The starting design is an 89-residue minibinder that lays two helices against its target, NADH-quinone oxidoreductase subunit C from Desulfurococcaceae. All structures and binding outcomes here are computational predictions, not measurements.

Target sequence: MSEAKNTDVEPSSIIRDIIVKEEFVKPNRRVFIIDRSKIREAISRLIKAYGETSIYISTIAGVDRIEQGLMELNYFISVLPRREVIVLRVQIPRVQPVIDTLIDIIPGVFAGESETFDLLGIQFNGNSFIKRGFFVPEDVTNKGVYPLRKDAKW

Starting design: MSKEEQAERLRGLQRRLYKLILIGGKKLREAKERGEELPPMELHRFAYTLKDYAFVLKVMKYYNVEPLEGDPIPEEIYEQFPEARKEIQ

Predicted structure:
């Protein structure tokens, strides 16, 4: 049964029980912090609620939070019927920087997941096609360097 | 994973992304035909989906997987929708 598209439904209400913390980042960015184990469920619920062609992930932005021992991932999600962009933020232990792939749910994440792996070394379980070098030049990959890590030595 | 399974999964990604490109392209063409402004978020999605499609084709080439026959290369799509090129840049 196709879920009815509902522009009056807020994204937060769809994933409320998954949200650990909600933040508002100026000027208009709503950020939902979730556990890494819930990323697939959060995306699947949003798709079910708004429709498969109404949810789009434009950017995956990774940040090395070395002082906190974390990698931070920000999934920028366009909810087209609401003309709204929300951010799902996950914090991942830097020593085990692994999260499940979304490639089977939203095929457009492939480039973002691959770029994030190449630059930061965050691994996306289930995306077996990611390899070093799609974004980073060979001389950098030969040194085993992830160039966006804050302790990277060039 | 077998080479045949690998190829099927990559072609599946190509197919799904091209379907989204067709859906977005139709919406953009209809807006143009009505003399309306292109919907900004639809143009944004179209442009980024085309970028993702191009990336999948690059990966398929790396793994020696032939693309689905008859599907366009990204440049042919940009020729029909040049405003998508500027949306990313």
């Amino acid at each position: 049964m196709s879920e009815a598209k509902n522009t009056d439904v807020e994204p937060s209400s769809i994933i409320r029980d998954i949200i650990v913390k909600e933040e508002f980042v100026k000027p208009n960015r709503r950020v939902f912090i979730i556990d890494r184990s819930k990323i697939r469920e959060a995306i699947s619920r949003l798709i079910k609620a708004y429709g498969e062609t109404s949810i789009y992930i434009s950017t995956i932005a990774g940040v090395d939070r070395i002082e906190q021992g974390l990698m931070e991932l920000n999934y920028f999600i366009s909810v087209l019927p609401r003309r709204e962009v929300i951010v799902l933020r996950v914090q991942i232990p830097r020593v085990q920087p692994v999260i499940d792939t979304l490639i089977d749910i939203i095929p457009g994440v492939f480039a973002g997941e691959s770029e994030t792996f190449d630059l930061l070394g965050i691994q996306f379980n289930g995306n077996s096609f990611i390899k070093r070098g799609f974004f980073v030049p060979e001389d950098v990959t030969n040194k085993g360097v992830y160039p966006l890590r804050k302790d990277a030595k060039w | 994973m077998s080479k045949e399974e690998q190829a099927e999964r990559l072609r599946g990604l190509q197919r799904r992304l091209y379907k989204l490109i067709l859906i977005g392209g139709k919406k953009l063409r209809e807006a143009k035909e009505r003399g309306e402004e292109l919907p900004p978020m639809e143009l944004h999605r179209f442009a980024y989906t085309l970028k993702d499609y191009a990336f999948v084709l690059k990966v398929m080439k790396y793994y020696n997987v032939e693309p689905l026959e008859g599907d366009p290369i990204p440049e042919e799509i940009y020729e029909q929708f040049p405003e998508a090129r500027k949306e990313i840049q």

The binder's helix 1 rests on target Ile103, Pro107, Phe110 and Phe129. Helix 2 runs from target Tyr56 and Leu80, past Gly108, to an aromatic patch formed by target Phe110, Phe134 and Phe135. Each trial edits the parent sequence, meaning the best binder so far, and is compared with it.

## Trial 1

Q: What does R16F+K58H, one edit in each helix, do?

A: It is predicted to impair binding severely. In the parent sequence, Arg16 hydrogen-bonds to the backbone of target Asp104 and Ile105, and Lys58 to that of target Phe134. Phenylalanine cannot make such bonds and histidine may not reach. The variant cannot be placed reliably, however, so this explanation is tentative.

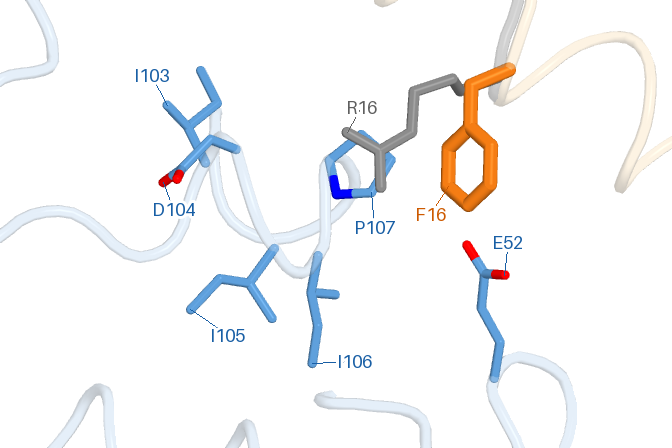
R16F, overlaid on the parent's pose near target Asp104, Ile105 and Pro107, with the old side chain gray, the new one orange and target residues blue. These views use one predicted model apiece and draw its polar contacts as dashes; only those that persist from model to model count as bonds in the text.

## Trial 2

Q: How does R9F fare in helix 1?

A: The modelled interaction gets stronger, and the edit is kept. Binder Arg9 lay against target Phe129, while Phe9 touches both Phe129 and Ile103. A ring plausibly suits this hydrophobic pair, though the extra contact need not matter in every background.

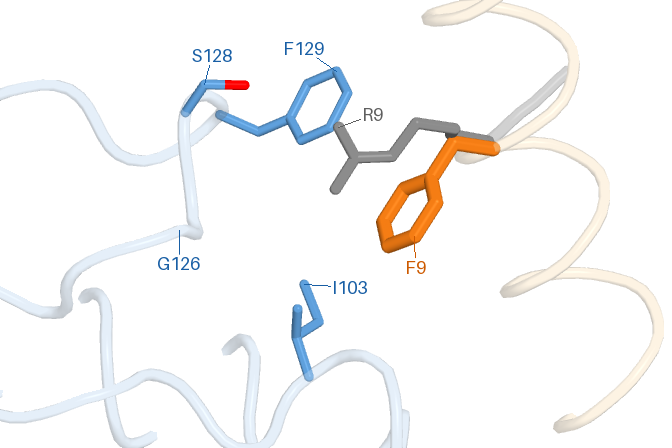
R9F beside target Ile103 and Phe129.

## Trial 3

Q: What follows from D52N, which removes a charge from helix 2?

A: It ranks about level, so the parent sequence stays. Binder Asp52 rested on target Gly108. Asn52, whose amide can donate as well as accept hydrogen bonds, also bonds to the backbone of target Gly108, Phe110 and Ala111. These added contacts bring no evident gain here.

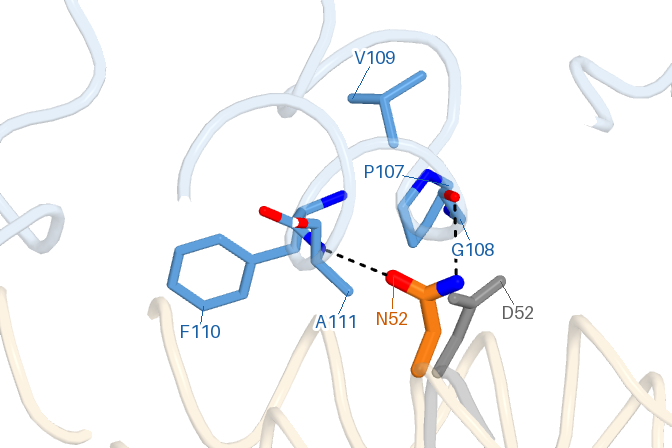
D52N with target Gly108, Phe110 and Ala111.

## Trial 4

Q: L13F enlarges a hydrophobic side chain in helix 1. What happens?

A: The variant scores far below the parent sequence. Binder Leu13 nestles among target Ile103, Pro107 and Phe110, whereas Phe13 retains only Phe110. Binder Arg16 also loses its hydrogen bonds to the target backbone. Despite new contacts elsewhere, the ring seems too bulky to let the helix sit as before.

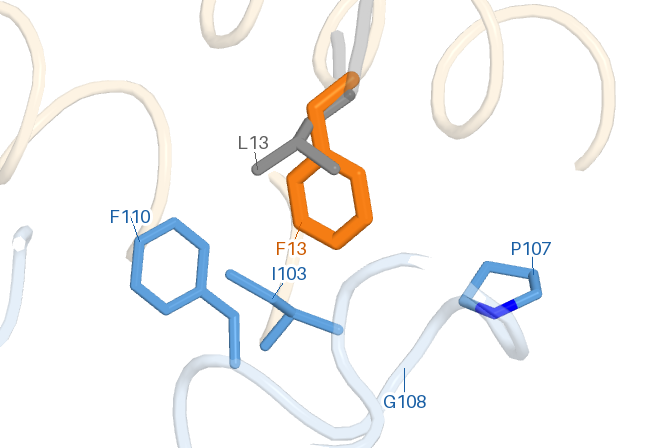
L13F among target Ile103, Pro107 and Phe110.

## Trial 5

Q: Where does F9Y+E42M, which alters both helices, rank?

A: It ranks far lower, and no dependable bound arrangement emerges. In the parent sequence, Phe9 meets target Ile103 and Phe129, while Glu42 only grazes target Leu80. Burying a tyrosine hydroxyl could be costly, but neither edit can be singled out.

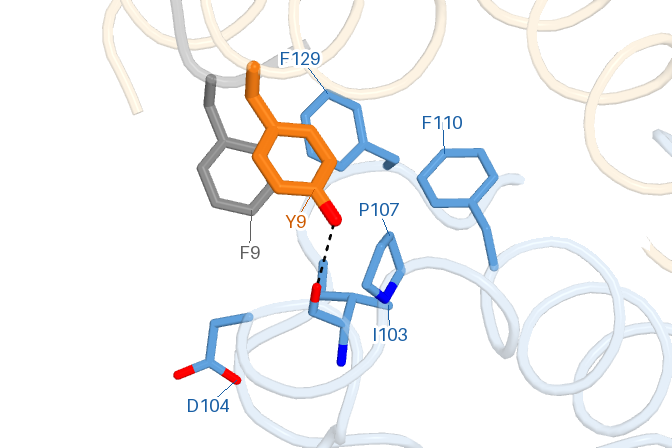
F9Y near target Ile103, Phe110 and Phe129.

## Trial 6

Q: What is the effect of Y48V+D52N in helix 2?

A: The pair is predicted to improve binding and is carried forward. Binder Tyr48 touched target Ser58, and the smaller Val48 touches target Tyr56 instead. Binder Asn52 again bonds to the backbone around target Gly108, and binder His44 settles against target Tyr56 and Ser58. Since D52N alone was neutral, the gain appears to need valine, either by itself or together with asparagine.

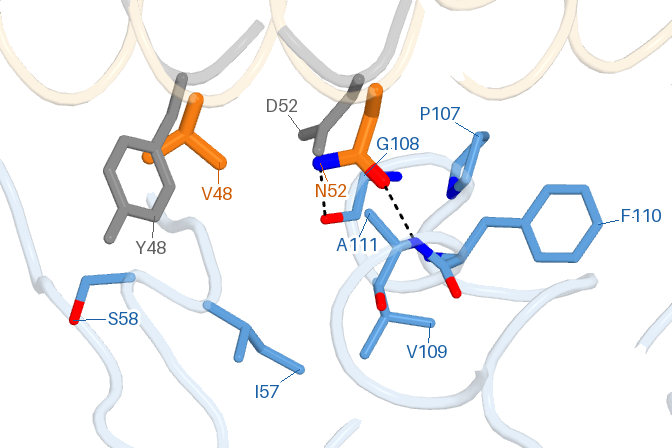
Y48V+D52N facing target Ser58, Gly108, Phe110 and Ala111.

## Trial 7

Q: How does F46I+D71L, in helix 2 and a loop, compare?

A: It is predicted to be advantageous, and both edits join the parent sequence. Neither position touches the target consistently, before or after. Binder Met41 gains a contact with target Glu84, but the contacts do not really explain the result.

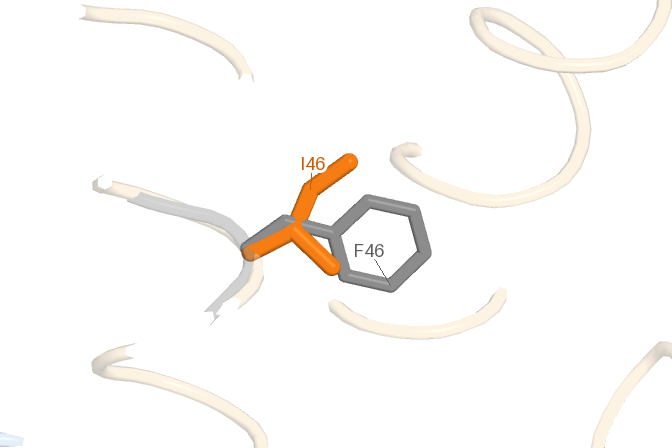
F46I, with no target residue near enough to be drawn.

## Trial 8

Q: What does a positive charge in helix 1, through F9K, do?

A: It is predicted to be tolerated, with no gain, so Phe9 stays. Binder Lys9 loses target Ile103 but still lies on Phe129, probably through its hydrocarbon stem. In this background the ring appears dispensable.

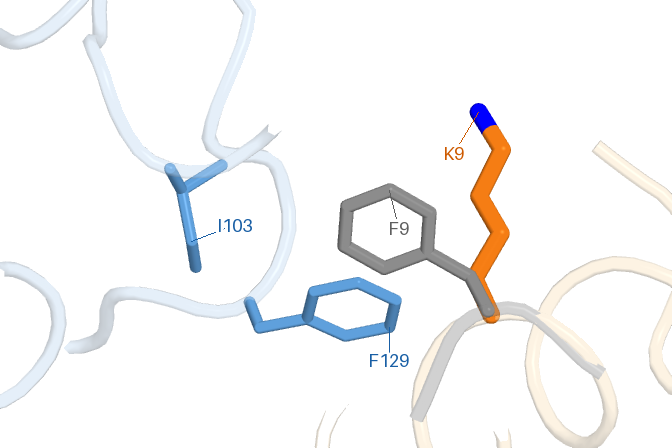
F9K beside target Ile103 and Phe129.

## Trial 9

Q: M41N+H44Q places two amides early in helix 2. How does it rank?

A: It ranks about the same and is not adopted. Binder Met41 spreads over target Tyr56, Ser78, Leu80, Arg83 and Glu84. Asn41 keeps only the Leu80 contact and a main-chain hydrogen bond to Tyr56. Binder Gln44 bonds to target Tyr56 as His44 did, suggesting that these bonds may matter more than methionine's broad reach.

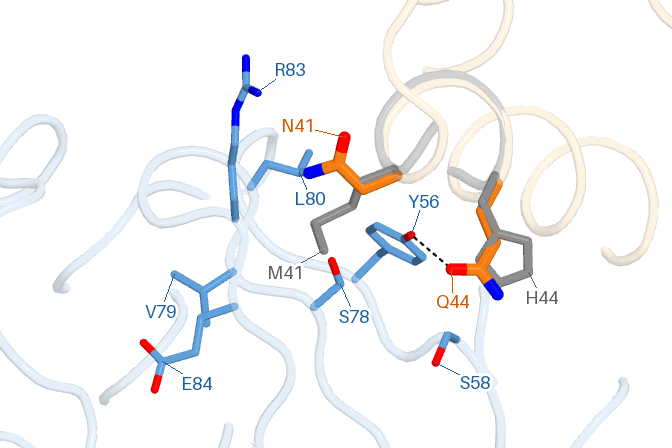
M41N+H44Q with target Tyr56, Ser58 and Leu80.

## Trial 10

Q: What comes of making helix 2 more hydrophobic with R45M+N52F?

A: The modelled interaction gets weaker. Binder Met45 still lies on target Tyr56 and Leu80 but lacks arginine's hydrogen bond to the Thr53 backbone. Binder Phe52 touches target Gly108 and Ala111 without any of asparagine's bonds. Covering backbone polar groups without pairing them is a plausible cost, though the two edits are not separated.

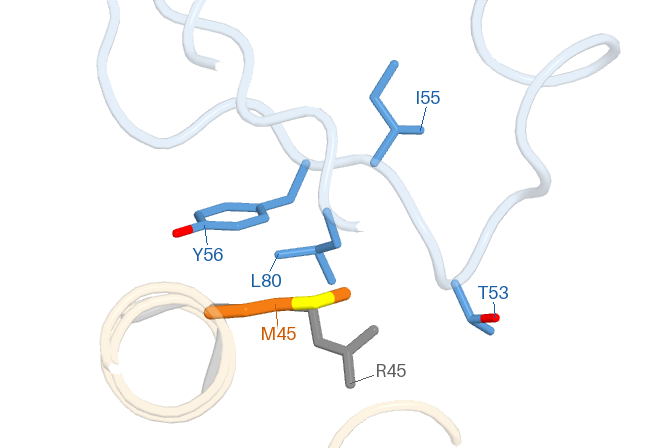
R45M near target Thr53, Tyr56 and Leu80.

## Trial 11

Q: Y63F removes a hydroxyl late in helix 2. What changes?

A: Predicted binding is essentially unchanged, and Tyr63 stays. Binder Phe63 gives up the hydrogen bond to the backbone of target Phe129 while still resting on Phe129 and Lys131. The ring seems to do most of the work.

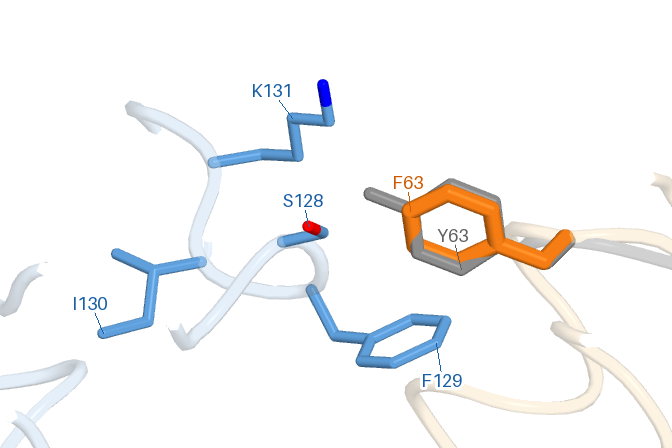
Y63F against target Phe129 and Lys131.

## Trial 12

Q: How does H44V+V48W, on neighbouring turns of helix 2, fare?

A: It scores below the parent sequence. Binder Trp48 reaches beyond target Tyr56 to Ile57, Ser58 and Gly108, adding hydrogen bonds to the target backbone. Binder Val44, however, loses histidine's bond to target Tyr56. That loss, or the strain of fitting tryptophan, may outweigh the new contacts.

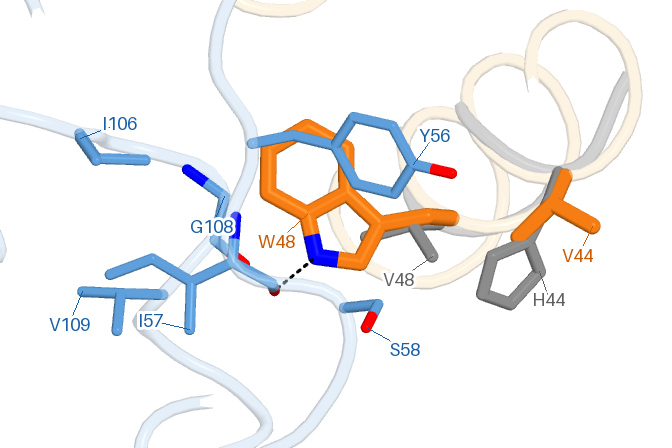
H44V+V48W with target Tyr56, Ile57, Ser58 and Gly108.

## Trial 13

Q: What does R45K, an exchange of basic residues in helix 2, do?

A: It is predicted to be neutral, and Arg45 is retained. Binder Lys45 still bonds to the backbone of target Thr53 and lies along Tyr56 and Leu80. A long stem ending in a hydrogen-bond donor appears sufficient.

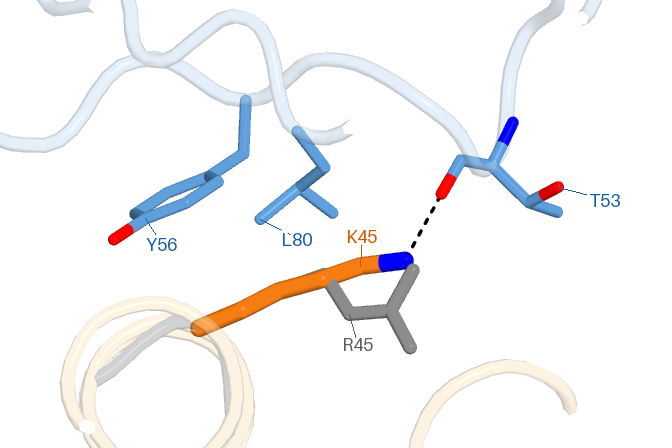
R45K beside target Thr53, Tyr56 and Leu80.

## Trial 14

Q: Q6W+F55I adds an aromatic residue to helix 1 and takes one from helix 2. What results?

A: The pair is predicted to be highly damaging. Binder Phe55 contacts target Phe110, Ala111, Ser114, Phe134 and Phe135, while Ile55 reaches only Ala111. Binder Trp6 extends from target Phe129 to Lys131 and Phe134, and binder Arg16 loses its salt bridge to target Glu52. An underfilled aromatic patch and a shifted helix 1 may both contribute.

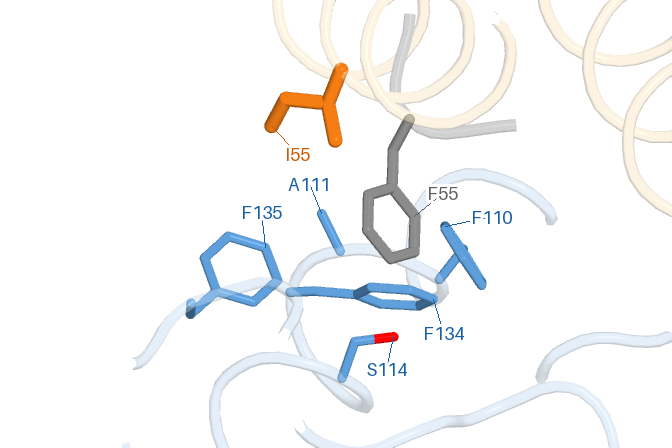
F55I among target Phe110, Ala111, Phe134 and Phe135.

## Trial 15

Q: Where does F55I+Y63Q, replacing two rings in helix 2, rank?

A: It ranks lower. Binder Ile55 keeps target Phe110, Ala111 and Phe135 but loses Ser114 and Phe134. Binder Gln63 only brushes target Phe129 and Lys131, and binder Lys58 loses its bond to the backbone of target Phe134. Reduced aromatic packing is a likely cause, with each edit's share unknown.

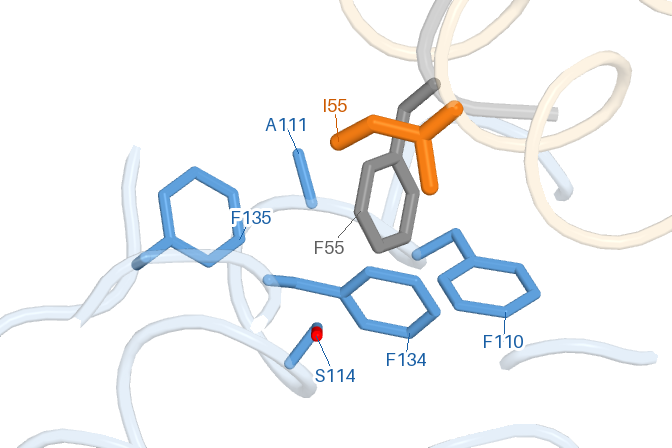
F55I with target Phe110, Ser114, Phe134 and Phe135.

## The resulting design

The best design carries R9F+F46I+Y48V+D52N+D71L. It ranks far higher than the start, and its interface is predicted with confidence.

Final sequence: MSKEEQAEFLRGLQRRLYKLILIGGKKLREAKERGEELPPMELHRIAVTLKNYAFVLKVMKYYNVEPLEGLPIPEEIYEQFPEARKEIQ

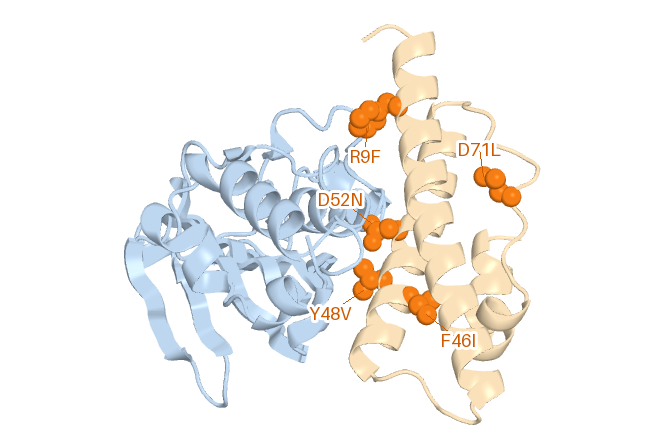
The final complex, with the target pale blue, the binder pale orange and side chains that differ from the start as orange spheres.

On binder helix 1, the predictions favor leucine over phenylalanine at position 13, and Arg16 bonded to the backbone of target Asp104 and Ile105. Binder position 9 covers target Phe129, with phenylalanine preferred to arginine and lysine tolerated in a later background.

On helix 2, they favor a compact Val48 paired with Asn52, which bonds to the backbone around target Gly108. They also favor hydrogen-bonding side chains at binder positions 44 (histidine or glutamine) and 45 (arginine or lysine), and aromatic rings at 55 and 63 against the target's phenylalanines. Binder Ile46 and Leu71 are favored as a pair, for unclear reasons.

The predictions argue against extra bulk at position 13 and, on the evidence of paired edits only, against losing the rings at 55 and 63 or replacing the hydrogen-bonding residues at 16, 44, 45 and 52 with hydrophobic ones.